The target is a DUF4649 family protein from Lactococcus, and the sequence shown may be only one domain of it.

Target sequence: MMKLIGKLQNGMTFTEEFDGVNDFLALQQSDYNAIADEIEVVEVKIADEVLDFKGNMGQLYYELMK

The binder is a nanobody, a single antibody domain that usually grips its target through three loops, CDR1, CDR2 and CDR3. Residues are numbered sequentially along each chain as shown.

Starting binder sequence: QVQLVESGGGLVQAGGSLRLSCVVSGSPSFNLLMGWYRQAPGKQRELVAAINNVGDTRYVDSVKGRFTISKDNAKKTVYLQMNSLKPEDTADYFCNLAGIRRRGSDVWGQGTQVTVSS

Computed backbone of the complex, before any changes:
């Protein structure tokens, strides 16, 4: 279970949920459906634990691919 | 393709109420990040209210307590209930779908004019 909260330029947040990290990675590898790289990450939870991460969606993808 | 069609604008006296509607078509889901913006002549377009995919809302301070954004998932419609209208609320009001996808951009409606007379 992976849950992330992103923040738009207008200050509104949104929540996306994935069955696991690999589902997020697969989405971000898509051309059209990937969450835009520049969107700020507010919070990421993996197995109900908050990941210590700061950055945008593109940086999150890179961090999780390691 | 996603299209947004606003309606419900018009002329109203100060203190009155209007409800704006924004019908969304062409989207495979209604799990969308929506907002209402307004633009008065000679001014920059400003956010009025936004609603996210889990129902959280956000308002500009000048409309808090007077305006309410809501959505009806079955009708694919976002509403802006505007109460206690003031002449300074006079503007062209636009519905917005925020683009969160790499290949997507914001989608805008054509606008609906709200005029509040004193």
């Amino acid at each position: 279970m992976m849950k992330l909260i992103g923040k738009l330029q207008n200050g509104m947040t949104f929540t996306e949920e994935f069955d696991g990290v690999n589902d997020f990675l697969a989405l971000q590898q898509s051309d059209y459906n990937a969450i835009a790289d520049e969107i700020e990450v507010v919070e990421v939870k993996i197995a109900d634990e908050v990941l210590d991460f700061k950055g945008n969606m593109g940086q999150l993808y890179y961090e999780l691919m390691k | 393709q996603v299209q947004l069609v606003e309606s419900g604008g018009g002329l109203v006296q100060a203190g009155g109420s209007l409800r704006l509607s924004c019908v969304v078509s062409g989207s495979p889901s209604f799990n969308l990040l929506m907002g209402w913006y307004r633009q008065a002549p000679g001014k920059q377009r400003e956010l009025v209210a936004a609603i996210n995919n889990v129902g959280d809302t956000r308002y500009v301070d000048s409309v808090k307590g007077r305006f309410t954004i809501s959505k009806d998932n079955a009708k694919k419609t976002v509403y802006l209930q505007m109460n206690s209208l003031k002449p300074e609320d006079t503007a062209d009001y636009f519905c917005n779908l925020a683009g969160i996808r790499r290949r997507g951009s914001d989608v805008w409606g054509q606008g609906t004019q709200v005029t509040v007379s004193s």

All structures and outcomes here are computed; no effect has been tested at the bench.

In the starting model, the binder sat across a target strand running from L8 to E16 and a loop from S30 to I39. Binder L33 (CDR1) packed on target L8 and F14, while I100 (CDR3) packed on F14 and I39. In CDR2, A50 lay on M12, N52 and N53 hydrogen-bonded to the backbone of T13 and T15, and R58 did the same at N10. Three CDR3 arginines covered the loop: R101 at N33, R102 with a salt bridge to D37, and R103 with a salt bridge to D31. This design was the first parent, the running best against which each trial was judged.

## Trial 1: N to S at position 52, R to E at position 58

The double variant was predicted to lose affinity, so the parent stayed. In the parent, N52 packed on target M12 and T13 and hydrogen-bonded to T13's backbone, while R58 packed on G11 and reached N10's backbone. The model gave no reliable placement for the variant, so its new contacts are unknown. Serine is shorter than asparagine, and glutamate reverses arginine's charge; either change may have cost the CDR2 contacts, and the trial cannot separate them.

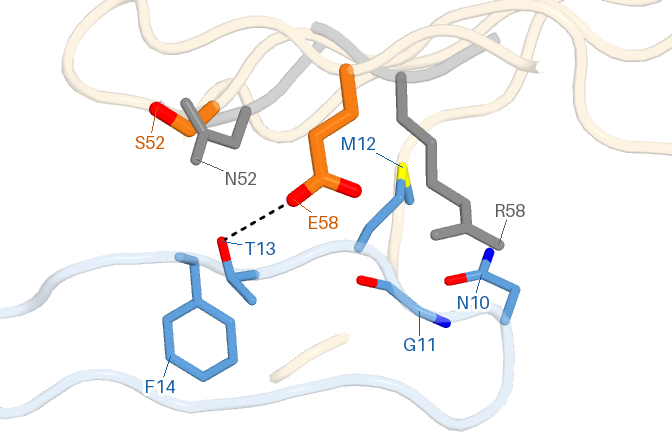
Close-up of N52S and R58E, with the old side chains in gray, the new ones in orange and target residues N10, G11, M12, T13 and F14 in blue. The close-ups each come from a single predicted structure, whose polar contacts are dashed; the text goes by what most predictions agree on, which may be fewer bonds.

## Trial 2: R to D at position 101

With this single CDR3 mutation, the binder was expected to lose affinity for the target, and the parent was kept. R101 had packed on target N33 and hydrogen-bonded to its backbone. No dependable pose came back for D101. Aspartate is shorter and carries the opposite charge, so it probably could not replace the arginine's contacts.

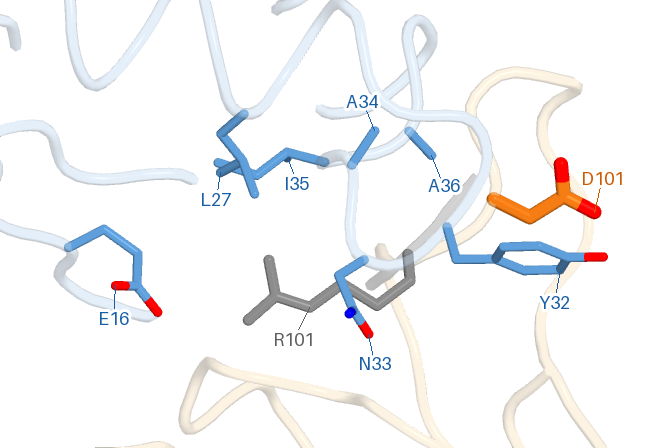
Close-up of R101D near target residues E16, L27, Y32, N33, A34, I35 and A36.

## Trial 3: N to F at position 52

Annotation for the binder: this mutation was predicted to make it bind the target worse. The parent did not change. Here position 52 was tested alone. The asparagine had combined packing on M12 and T13 with a side-chain hydrogen bond to T13's backbone. The variant's interface was not modelled with confidence, but phenylalanine cannot make that hydrogen bond, and its bulk may also have fitted poorly.

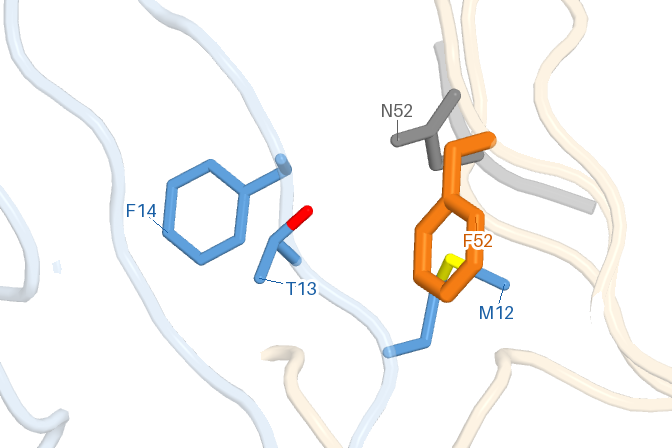
Close-up of N52F, laid onto the earlier design's pose, near target residues M12, T13 and F14.

## Trial 4: L to N at position 33, N to Q at position 53, I to V at position 100

It seemed that these three mutations, placed together in the parent, were unfavorable to predicted binding; the parent remained. L33 and I100 both packed on target F14, with L33 also on L8 and I100 on I39, while N53 hydrogen-bonded to T15's backbone. The variant's contacts could not be read reliably. Polar asparagine is a doubtful replacement for leucine on a greasy patch, but the trial does not isolate it.

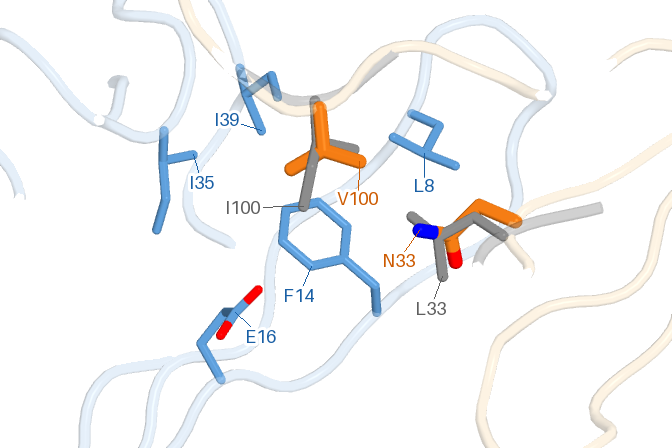
Close-up of L33N and I100V near target residues L8, F14, E16, I35 and I39.

## Trial 5: R to G at position 103

For this mutation, the model expected binding to hold, and the parent was retained. R103 had packed on target D31 and Y32 and formed a salt bridge with D31. Glycine has no side chain to do either, but its backbone hydrogen-bonded with that of Y32. This new contact may have offset the lost ones.

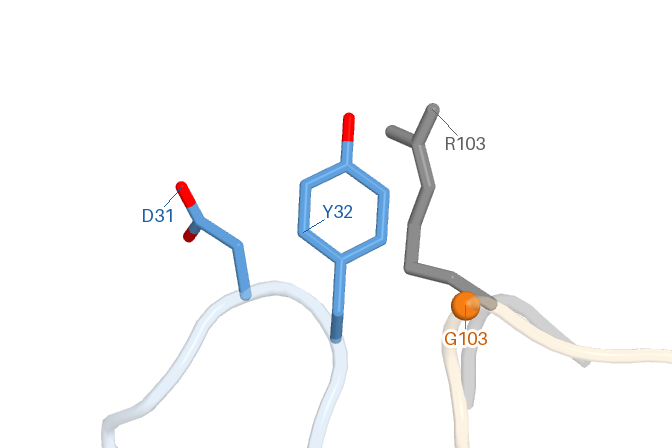
Close-up of R103G near target residues D31 and Y32.

## Trial 6: I to V at position 100

The valine variant was predicted to keep its affinity, and the parent stayed in place. V100 preserved the packing on target F14 and I39 and the backbone hydrogen bond with A36. Valine is only slightly smaller and equally greasy, which probably explains the match. Since the parent was the same as in trial 4, suspicion there shifts to L33N, N53Q or the combination.

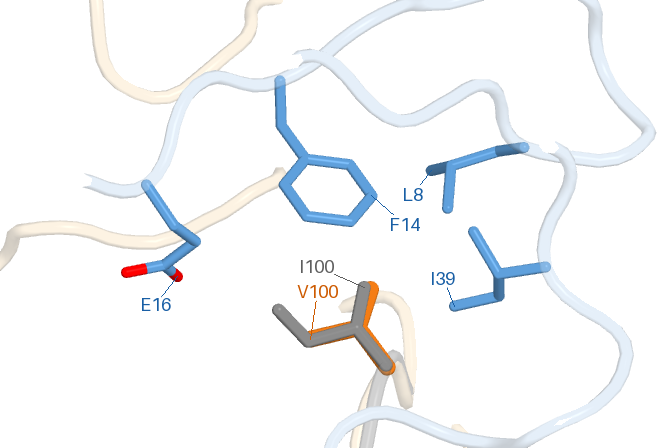
Close-up of I100V near target residues L8, F14, E16 and I39.

## Trial 7: I to L at position 100, R to I at position 102, R to E at position 103

This triple variant was expected to lose affinity for the target, leaving the parent as it was. R102 was the busiest of the three residues: its side chain hydrogen-bonded to the backbone of target Q28 and S30 and formed a salt bridge with D37, while its backbone paired with A34. The variant had no trustworthy pose. Isoleucine cannot form the salt bridge, and glutamate brings a negative charge towards D31, so lost or unfavorable charge contacts are a likely cause, though no single mutation can be blamed.

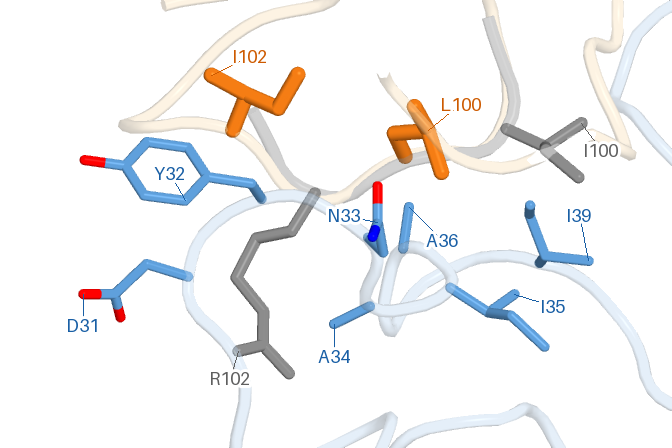
Close-up of I100L and R102I near target residues D31, Y32, N33, A34, I35, A36 and I39.

## Trial 8: I to W at position 51

Annotation for the binder: this mutation was predicted to make it bind the target no differently. The parent carried on. I51 (CDR2) had only a marginal contact with target M12, and W51 had no lasting one. Elsewhere, N53 gained packing on F14 while L33 lost its packing on L8. A side chain so little involved had little to lose.

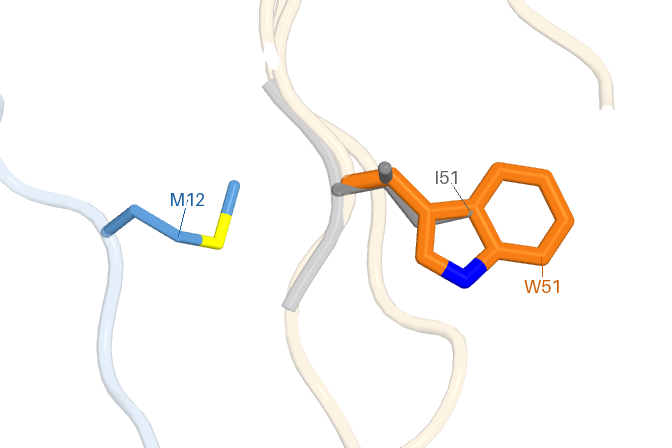
Close-up of I51W near target residue M12.

## Trial 9: A to F at position 50, I to F at position 51, N to Y at position 52

It seemed that these CDR2 mutations, made together in the parent, were unfavorable to predicted binding, and they were not carried forward. A50 had packed on target M12, and N52 had bridged M12 and T13. The new arrangement was not predicted confidently. Three large aromatic rings in place of smaller side chains may have crowded the strand, but their separate effects are unknown.

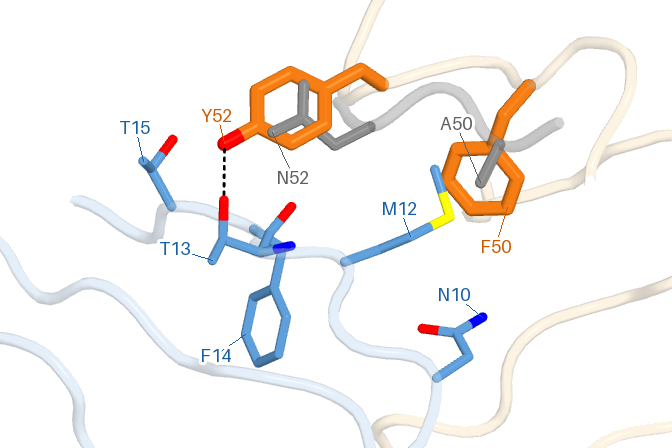
Close-up of A50F and N52Y near target residues N10, M12, T13, F14 and T15.

## Trial 10: I to V at position 51

For this mutation, the model expected binding to hold, so the parent was unchanged. V51 kept the same faint contact with target M12. The two side chains are similar in size and greasiness, and the position contributed little to begin with.

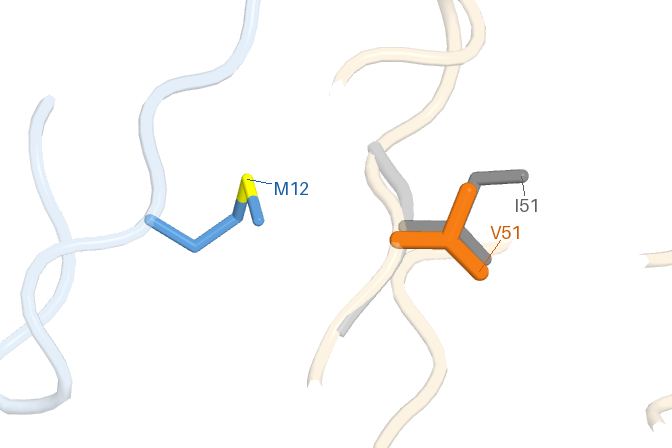
Close-up of I51V near target residue M12.

## Trial 11: L to V at position 33, R to L at position 58

The double variant was predicted to gain affinity and became the new parent. V33 packed on target L8 and F14, as leucine had, and added M12. L58 gave up arginine's hydrogen bond to N10's backbone but packed on both G11 and M12. I100 also gained packing on L8. More greasy contact around M12 may account for the gain, which belongs to the pair.

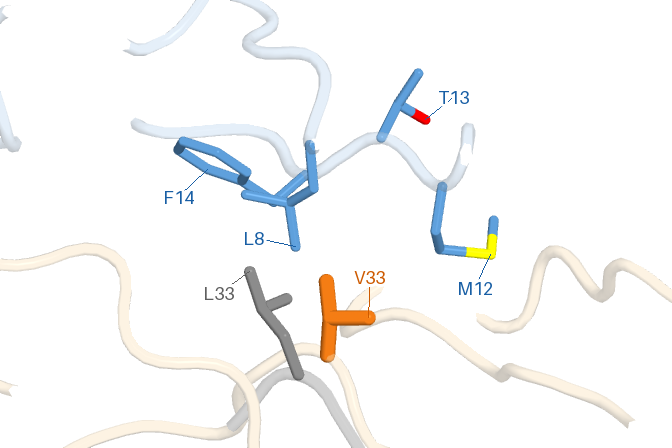
Close-up of L33V near target residues L8, M12, T13 and F14.

## Trial 12: G to D at position 99

This CDR3 variant was expected to gain affinity for the target, and it became the parent. Neither G99 nor D99 had a lasting target contact. Meanwhile, I100 lost its packing on L8, and R101 lost a salt bridge with E16 and its hydrogen bond to N33's backbone. The contacts therefore do not explain the improvement.

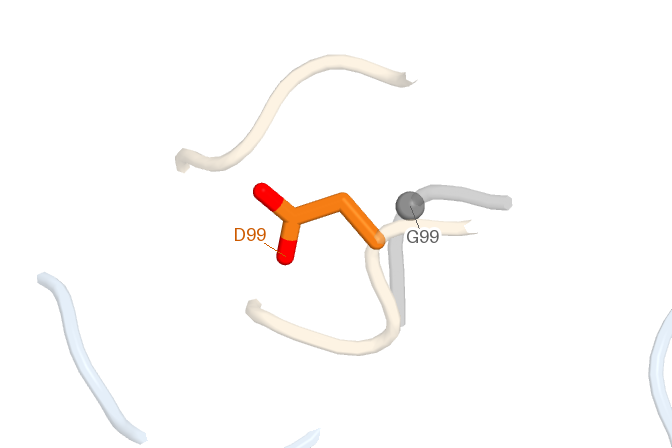
Close-up of G99D, with no target residue close enough to be drawn.

## Trial 13: V to I at position 33, L to F at position 58, R to D at position 103

Annotation for the binder: these mutations were predicted to make it bind the target much worse. The parent was kept. I33 still packed on target M12 and F14 but lost L8. F58 lost the leucine's contacts with G11 and M12, and D103 only grazed D31. R102 also lost its hydrogen bond to S30's backbone. Like charges at D103 and D31 may have contributed, but the trial does not divide the loss.

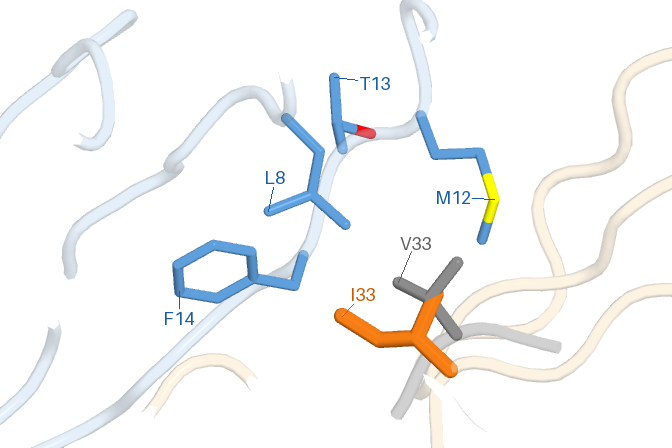
Close-up of V33I near target residues L8, M12, T13 and F14.

## Trial 14: R to G at position 103

It seemed that this mutation, placed in the current parent, was favorable to predicted binding, and it was carried forward. R103 had packed on target D31 and Y32. G103 instead made a backbone hydrogen bond with Y32, and neighboring R102 gained one too. The added backbone pairing may explain the gain. The same mutation had made no difference in trial 5, so its effect appears to depend on the surrounding design.

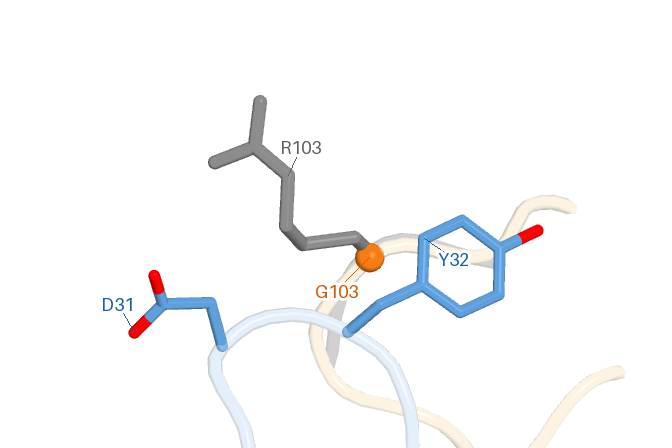
Close-up of R103G in the later parent, near target residues D31 and Y32.

## Trial 15: F to D at position 30, N to L at position 31, N to L at position 53

For these three mutations, the model expected binding to rise, and the variant became the parent. D30 and L31 (CDR1) made no lasting target contact, as before. L53 lost asparagine's hydrogen bond to T15's backbone, and N52 lost its packing on T13 and some hydrogen bonding there. In return, L32 packed on F14. That greasy contact may have helped, but it hardly explains the whole result, and no mutation can be credited alone.

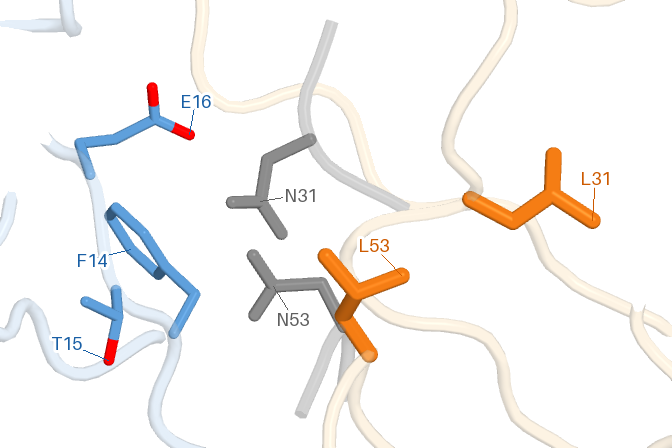
Close-up of N31L and N53L near target residues F14, T15 and E16.

## Trial 16: R to Y at position 102

The tyrosine variant was predicted to lose a great deal of affinity, so the parent stood. Y102 kept the packing on target A34 and the backbone pairing with it. It lost the salt bridge with D37, the side-chain hydrogen bonds to the backbone of Q28 and S30, and the backbone pairing with Y32. Tyrosine has no positive charge to offer D37, a probable part of the loss.

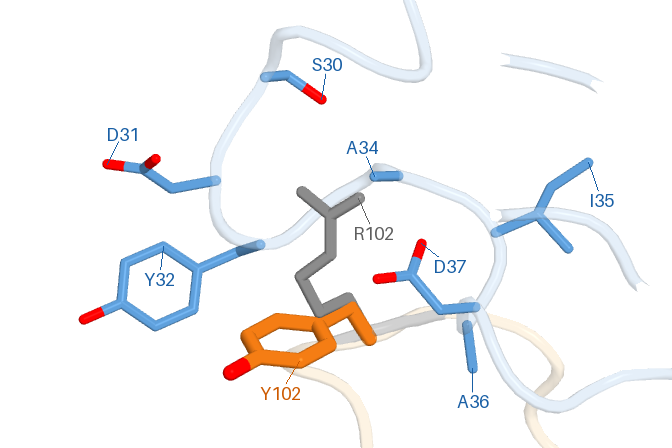
Close-up of R102Y near target residues S30, D31, Y32, A34, I35, A36 and D37.

## Trial 17: I to F at position 100

This variant was expected to lose much of its affinity for the target, and the parent was kept. F100 matched isoleucine's listed contacts: packing on target F14, E16, I35 and I39, and backbone pairing with A36. The one recorded loss was L32's packing on F14. The larger aromatic ring may have disturbed its surroundings, but the contacts explain only part of so large a drop.

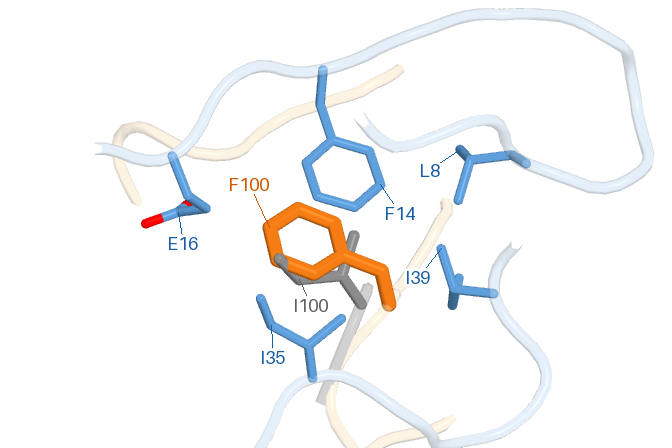
Close-up of I100F near target residues L8, F14, E16, I35 and I39.

## The final design and its lessons

The best design was the one from trial 15, predicted to bind far better than the start. It carried D30, L31, V33, L53, L58, D99 and G103.

Final binder sequence: QVQLVESGGGLVQAGGSLRLSCVVSGSPSDLLVMGWYRQAPGKQRELVAAINLVGDTLYVDSVKGRFTISKDNAKKTVYLQMNSLKPEDTADYFCNLADIRRGGSDVWGQGTQVTVSS

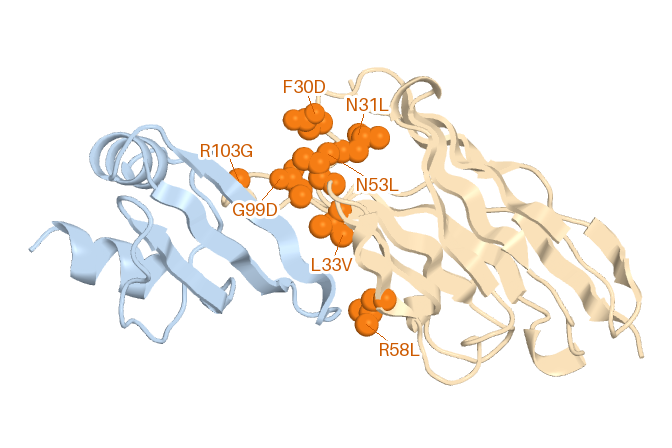
The whole final complex, with the target in pale blue, the binder in pale orange and the side chains that differ from the start as orange spheres.

The predictions favor a binder that lays modest, greasy side chains on the target's strand and keeps a positive charge over its loop.

At position 100, isoleucine or valine suited the patch around F14 and I39, while phenylalanine did not. At position 33, valine did well alongside L58; asparagine and isoleucine appeared only in losing combinations. Leucine at position 58 packed on G11 and M12, whereas phenylalanine lost those contacts.

Position 52 favored asparagine, which touches M12 and hydrogen-bonds to T13's backbone. Phenylalanine alone was worse there, and serine and tyrosine fell in mixed trials. Position 51 tolerated valine and tryptophan singly, so it offers little leverage.

In CDR3, R102 was the clearest anchor, with its salt bridge to D37 and its hydrogen bonds to the loop's backbone. R101 should not become aspartate. At position 103, glycine was neutral or better, while acidic residues near D31 appeared only in losing combinations and are best avoided.

The benefits of D99 and of the D30, L31 and L53 group remain largely unexplained by contacts. They are worth keeping in this design, but not yet worth treating as general rules.